Interviewer: What is the target?

Designer: A DUF3846 domain-containing protein from Bacillota, or possibly one domain of it. The site spans an acidic patch, a short helix, and strands carrying aromatic and aliphatic side chains.

Interviewer: The target sequence is: MKNTITALKIAPHKAPEEIEIINSLAALQKEVNGHIEVAYPFVDNVGLVMNEDGKFNGMALNRALRTADGEMYDIVAGTFLVVGLGEEDFCSLTDMQLNTYKEMFRAPEVFAWIDQQIIAIPEK

The starting binder, a nanobody, is: EVQLLESGGGLVQAGDSLRLSCAASGRSFKNYNMGWFRQAPGKEREFVAAISAFRGRTYYADSVKGRFTISRDNAKNTVYLQMNSLKPEDTAIYYCAAANVLRPLRELIGGEIDYWGQGTQVTVSS

The two are predicted to dock like this:
């Protein structure tokens, strides 16, 4: 039985892409090009699936993660997925979640070192 | 500019513990990947440990895994190296190192460093 879910794929320098993905470790690892790490940066029932060694291996810096006050507290390197969180497994994003995170991650970002600070700059 | 000042070195016996500290001056300490390197007489400087800026991920040379622990305190602009079960082979000058977060952490481990400390001597006798 195939177990596919609707997720968002967010690649460096690209807008979010809605995808259908098999909910399996192998499929998730293929999308992020390596072993996965899951972060839970929001109160919402979503998770971010990313490469666990992205920054270590020098994957392209992709998107900043920010507090509610807008302060950057992390940077995701490489392609990551936004997935829904069910009771015991990942699940499809709802339409509302798709809209929310498409807006949140809509603009690709570049990162620059300016005056001994890291600055995230939208790419248009 | 960032200046790094190590402390906590000394002479100890095998099996003892030491804690090294590295105080950083300058802006935005929290945005640097930090590490420790060491150099024994007549040898090349080698990687010991690193800790990433944002998530605090830690990395260790195989020779120190399980014995050394790197940590950081962003409020005090300080990185630490807790060294347990010290061996004579750990005798070296220990250097604090910083590299900005835009550089891959693998490059820090390979010695691509923006700022070095002056070093602190650790001597472990039998």
């Amino acid at each position: 039985m195939k177990n596919t879910i609707t997720a968002l794929k967010i690649a460096p320098h690209k807008a979010p892409e809605e995808i259908e993905i098999i909910n399996s470790l192998a499929a998730l690892q293929k999308e992020v090009n390596g072993h996965i790490e899951v972060a839970y940066p929001f109160v919402d029932n979503v998770g971010l699936v990313m490469n666990e060694d992205g920054k270590f291996n020098g994957m392209a810096l992709n998107r900043a993660l920010r507090t509610a006050d807008g302060e950057m507290y992390d940077i995701v390197a490489g392609t990551f997925l936004v997935v829904g969180l069910g009771e015991e497994d990942f699940c499809s994003l709802t339409d509302m979640q798709l809209n929310t995170y498409k807006e949140m991650f809509r603009a690709p970002e570049v990162f620059a070192w300016i005056d001994q600070q890291i600055i995230a700059i939208p790419e248009k | 500019e960032v200046q790094l000042l190590e402390s906590g070195g000394g002479l100890v016996q095998a099996g003892d513990s030491l804690r090294l500290s590295c105080a950083a001056s300058g802006r935005s300490f929290k945005n640097y990947n930090m590490g420790w390197f060491r150099q024994a007489p007549g040898k090349e400087r080698e990687f010991v440990a690193a800790i990433s800026a944002f998530r605090g991920r830690t990395y260790y040379a195989d020779s120190v895994k399980g014995r050394f622990t790197i940590s950081r305190d962003n409020a005090k602009n300080t990185v630490y190296l807790q060294m347990n079960s010290l061996k004579p082979e750990d005798t070296a000058i220990y250097y604090c190192a910083a590299a900005n977060v835009l550089r891959p952490l693998r490059e820090l481990i390979g010695g691509e460093i923006d700022y070095w400390g002056q070093g602190t001597q650790v001597t472990v006798s039998s």

How should we read the results?

Designer: All structures and outcomes here are computed predictions, untested by experiment. Numbering runs sequentially along each chain, without an antibody scheme. Each step mutates the reference, meaning the best design so far.

Interviewer: We begin with Y32F/R55H/L102V/R106W. What do the original residues touch?

Designer: Binder Y32 and L102 rest on target W113, R55 forms salt bridges with target E37 and D74, and R106 hydrogen-bonds to target F56 and N57. The variant ranks lower. It has no reliable docking position. Mostly uncharged histidine may serve the acidic patch poorly, but any of these mutations could contribute.

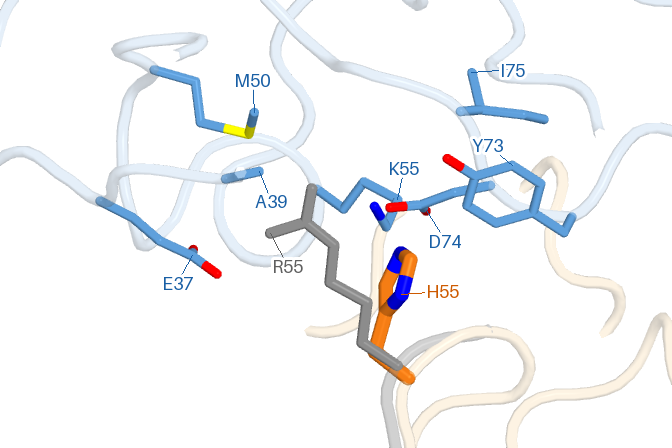
R55H overlaid on the earlier pose near target E37, M50 and D74, with the old side chain gray, the new one orange and target residues blue. These views use one predicted model apiece and draw its polar contacts as dashes; only those that persist from model to model count as bonds in the text.

Interviewer: What about F54Y/R106K?

Designer: In CDR2, F54 lies against target Y73, D74 and I75; in CDR3, R106 meets target F56 and N57. This pair ranks far higher and becomes the reference. Tyrosine keeps the ring contacts, while lysine keeps the packing and the backbone bond to F56 but loses the hydrogen bonds to N57. The contacts don't explain the gain.

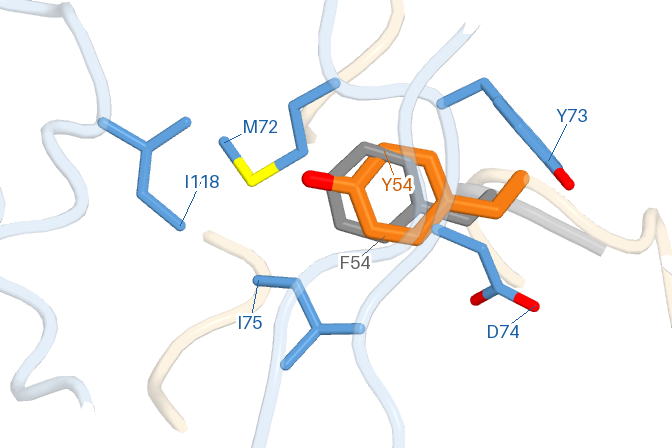
F54Y beside target Y73, D74 and I75.

Interviewer: Next comes Y54P/R57L/N100T/K106L.

Designer: Besides Y54 and K106, this replaces binder R57, which pairs with target D53 and bonds to E52's backbone, and N100, which touches target W113. The set is predicted to destabilize the complex greatly. The binding arrangement becomes uncertain, plausibly because a ring and positive charges disappear together.

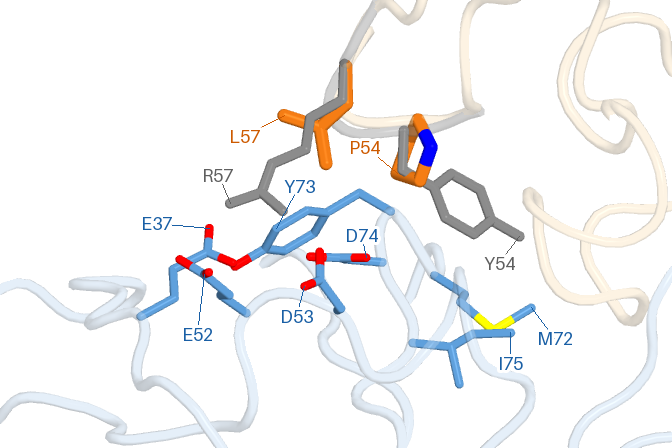
Y54P and R57L overlaid on the earlier pose, near target E52, D53, Y73 and D74.

Interviewer: And N31Y/Y59L?

Designer: N31, in CDR1, contacts target W113 and I118, while Y59 leans on target F56. The result ranks much lower. Y31 additionally reaches target Q117 and L59 still meets F56, but binder R27 and S28 lose hydrogen bonds to target Q116. The bulky ring may displace CDR1, or leucine may cover F56 less well.

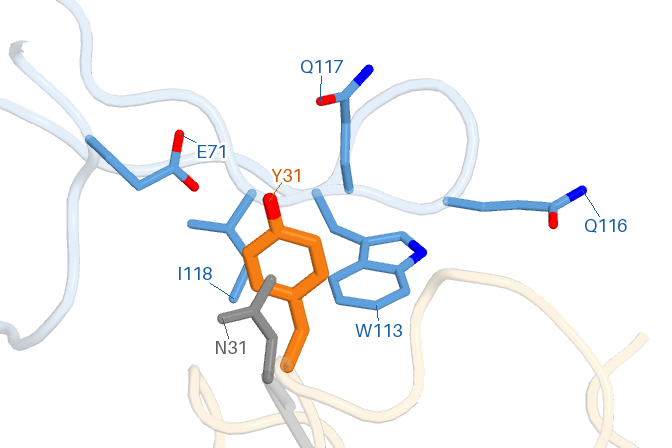
N31Y among target W113, Q117 and I118.

Interviewer: How does N31D/Y54S fare?

Designer: N31 starts against target W113 and I118, and Y54 along target Y73 to I75. It ranks far below the reference. D31 retains its neighbors; S54 hydrogen-bonds to target K55 and D74 but leaves Y73 and I75. Binder R27 also loses its links to target D115 and Q116. Serine's new bonds probably cannot replace a ring's broad contact.

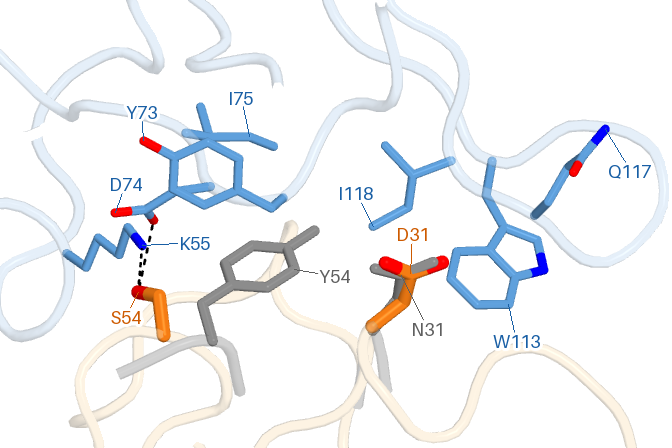
Y54S and N31D, with target K55, Y73, D74, W113 and I118.

Interviewer: What happens with N100S/K106R?

Designer: N100 sits against target W113, and K106 against target F56 and N57. The prediction is strong destabilization. No dependable pose emerges. Serine may be too small beside the tryptophan, or restoring arginine may undo the earlier gain.

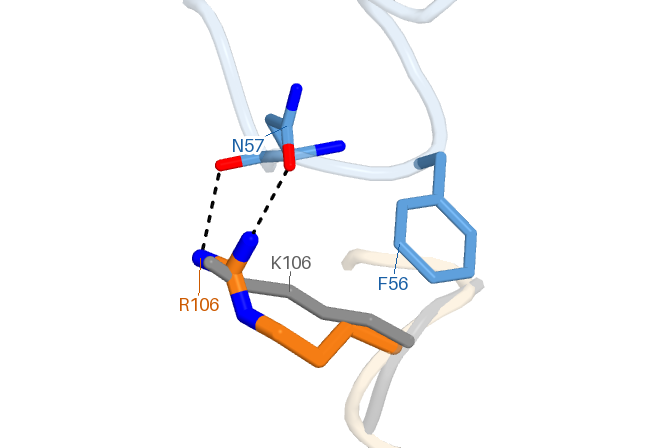
K106R with target F56 and N57.

Interviewer: Take V101P/L105I.

Designer: In CDR3, V101 only grazes target I75, W113 and I118; L105 lies on target F56 and bonds backbone to backbone with K55. This one ranks lower. I105 keeps those contacts and P101 settles against W113 and I118, but binder N31 leaves I118, and Y54 trades I75 for I118. Rigid proline or a branch close to the backbone may shift the neighboring loops.

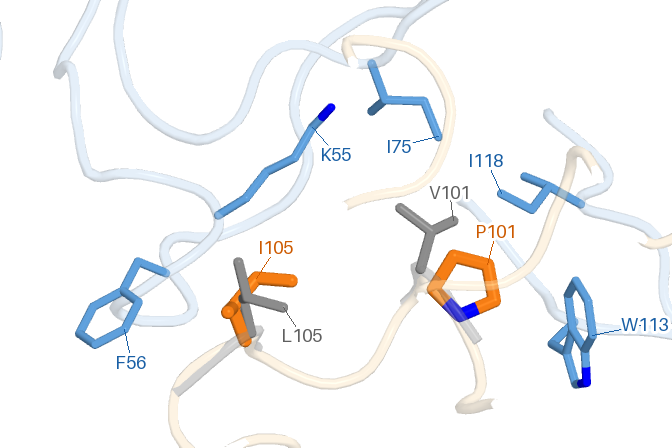
L105I and V101P, with target K55, F56, W113 and I118.

Interviewer: Then Y54F/L105M/K106R/E107S?

Designer: Y54 covers target Y73 to I75, L105 and K106 hold the target helix around F56, and E107 has no lasting contact. The combination ranks much lower. F54 packs as before and R106 regains its bonds to N57, while M105 lacks the backbone bond to target K55. That loss may matter, as may reverting to the starting residues at 54 and 106.

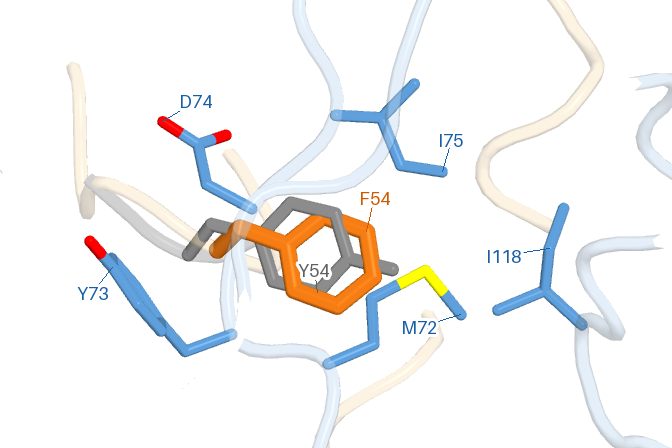
Y54F next to target Y73, D74 and I75.

Interviewer: What of N31D/P104F?

Designer: N31 touches target W113 and I118, and P104, in CDR3, sits against target G58. Together the mutations are predicted to destabilize the complex severely. The nanobody's placement becomes unreliable. Phenylalanine may not fit so close to the target backbone, although its effect isn't isolated.

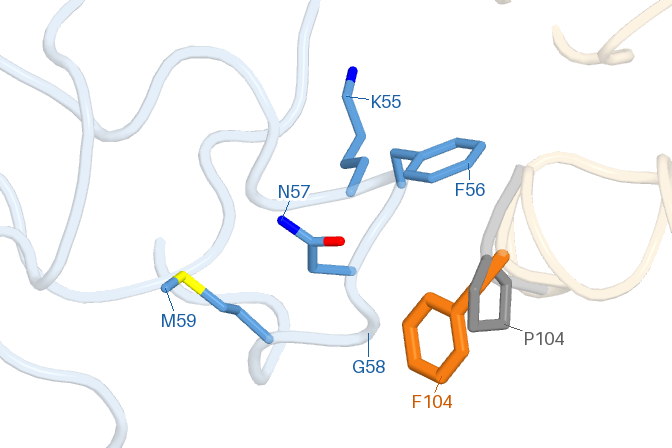
P104F near target F56, N57 and G58.

Interviewer: Now Y54F/R57G.

Designer: Y54 rests on target Y73 to I75, and binder R57 engages target E52 and D53. The variant falls far down the ranking. F54 preserves the packing, but G57 makes no sustained contact, and binder R27 loses its bond to target Q116. Removing a positive charge from the acidic patch is a likely cost.

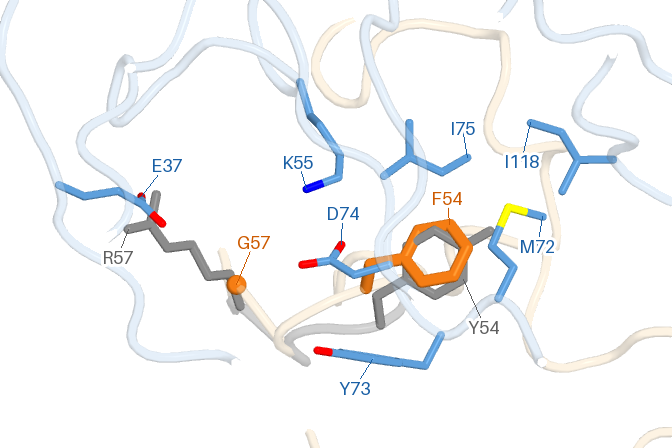
Y54F and R57G, with target E37, Y73, D74 and I75.

Interviewer: And G26R/L102Q?

Designer: G26, in CDR1, just brushes target Q116, whereas L102 nestles among target F111, A112, W113 and I118. This ranks far lower. There is no trustworthy pose. Polar glutamine probably suits that hydrophobic cluster badly, though arginine could also disturb CDR1.

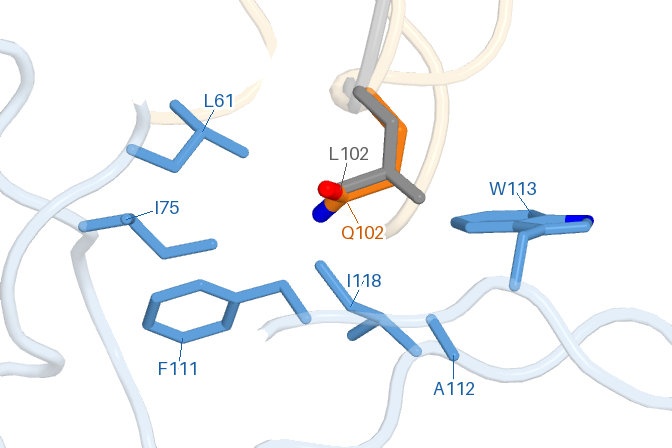
L102Q overlaid on the earlier pose, among target F111, A112, W113 and I118.

Interviewer: Consider Y54M/P104T.

Designer: Y54 meets target Y73 to I75, and P104 meets target G58. Marked destabilization is predicted. Docking is again unresolved. Methionine lacks a flat aromatic face, and branched threonine may crowd G58; either could be responsible.

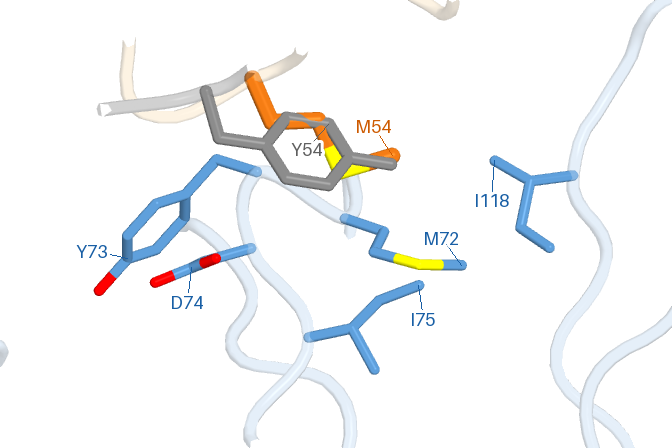
Y54M with target Y73, D74 and I75.

Interviewer: What does N31D/P104A do?

Designer: It replaces the asparagine on target W113 and I118 and the proline on target G58. It ranks higher, giving a new reference. D31 keeps both contacts, and A104 only skims target K55 to G58. Binder K30 loses its salt bridge to target E71, and R27 its bond to Q116, so contacts don't account for the improvement. Since D31 also appears in much poorer variants, its partner mutation seems to matter; small alanine may ease the fit.

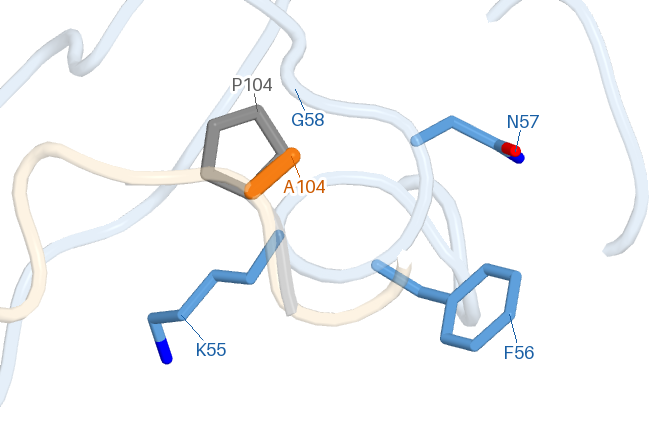
P104A alongside target K55, F56, N57 and G58.

Interviewer: How about L105M/I109L?

Designer: Both CDR3 residues lie against target F56, and L105 bonds to target K55's backbone. The ranking is essentially unchanged, so the reference stays. All those contacts persist, suggesting that F56 accepts different hydrophobic partners and that methionine can support the backbone bond.

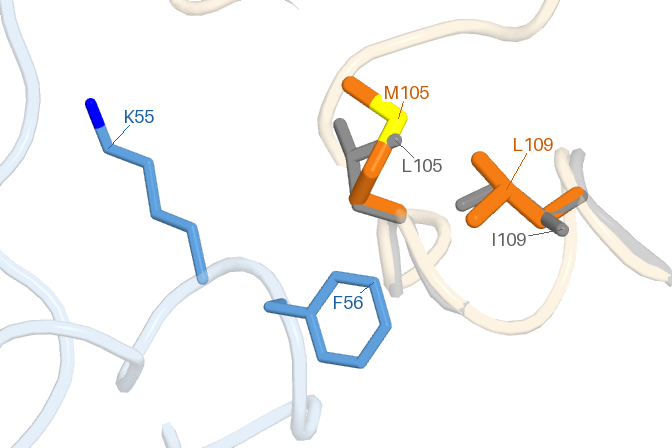
L105M and I109L around target K55 and F56.

Interviewer: And Y54F/I109L?

Designer: Y54 lies along target Y73 to I75, and I109 on target F56. The pair ranks about level with the reference and isn't kept. Both positions retain their packing, while hydrogen bonds elsewhere come and go. The tyrosine hydroxyl looks dispensable here, which points indirectly to K106 in the early gain and to R57G in the Y54F/R57G drop.

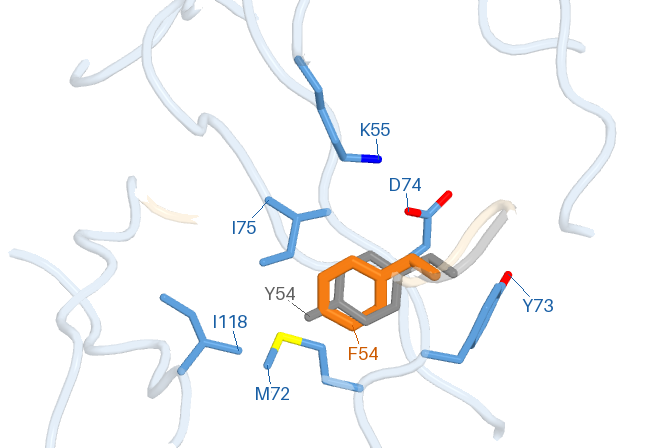
Y54F against target Y73, D74 and I75.

Interviewer: What about Y32M/L105Y/I109L/I113A?

Designer: Y32 contacts target W113, L105 and I109 contact target F56, and binder I113 has no regular target partner. These mutations are predicted to stabilize the complex and are carried forward. M32 stays on W113, where binder S28 arrives and D31 departs. Y105 and L109 remain on F56, with the backbone bond to K55 intact. Aromatic packing by Y105 might help, but no mutation can take sole credit.

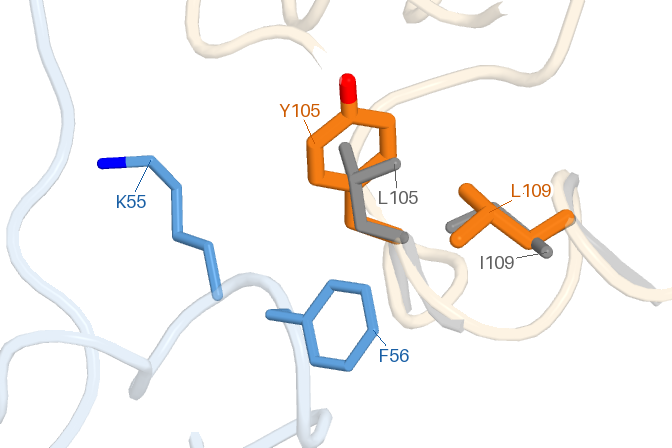
L105Y and I109L beside target K55 and F56.

Interviewer: Which design is best overall?

Designer: That one, carrying N31D/Y32M/F54Y/P104A/L105Y/R106K/I109L/I113A. It ranks far above the start, with a confidently predicted interface.

Its sequence is: EVQLLESGGGLVQAGDSLRLSCAASGRSFKDMNMGWFRQAPGKEREFVAAISAYRGRTYYADSVKGRFTISRDNAKNTVYLQMNSLKPEDTAIYYCAAANVLRAYKELLGGEADYWGQGTQVTVSS

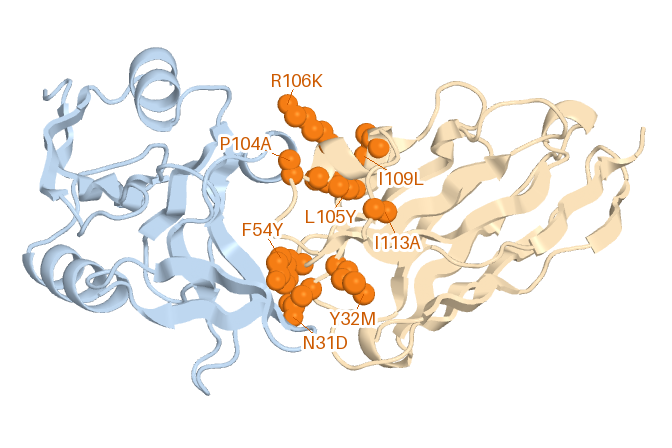
The final complex, target pale blue and binder pale orange, with side chains that differ from the start as orange spheres.

Interviewer: So what does this target want from a binder?

Designer: The predictions favor arginines at binder 55 and 57, facing target E37, D53 and D74, and an aromatic ring at binder 54, along target Y73 to I75. They favor leucine at binder 102 in the F111 to I118 cluster, with M32 and N100 on target W113.

Around target F56, they favor hydrophobic side chains at binder 59, 105 and 109, with the backbones of 105 and 106 bonded to the target helix. Lysine appears preferable at binder 106, and alanine at 104 alongside D31.

Variants that remove the arginines at 55 or 57, lose the ring at 54, make 102 polar, or put bulk at 31 or 104 all rank lower, so those changes look best avoided. Because mutations always come in groups, these preferences remain inferences.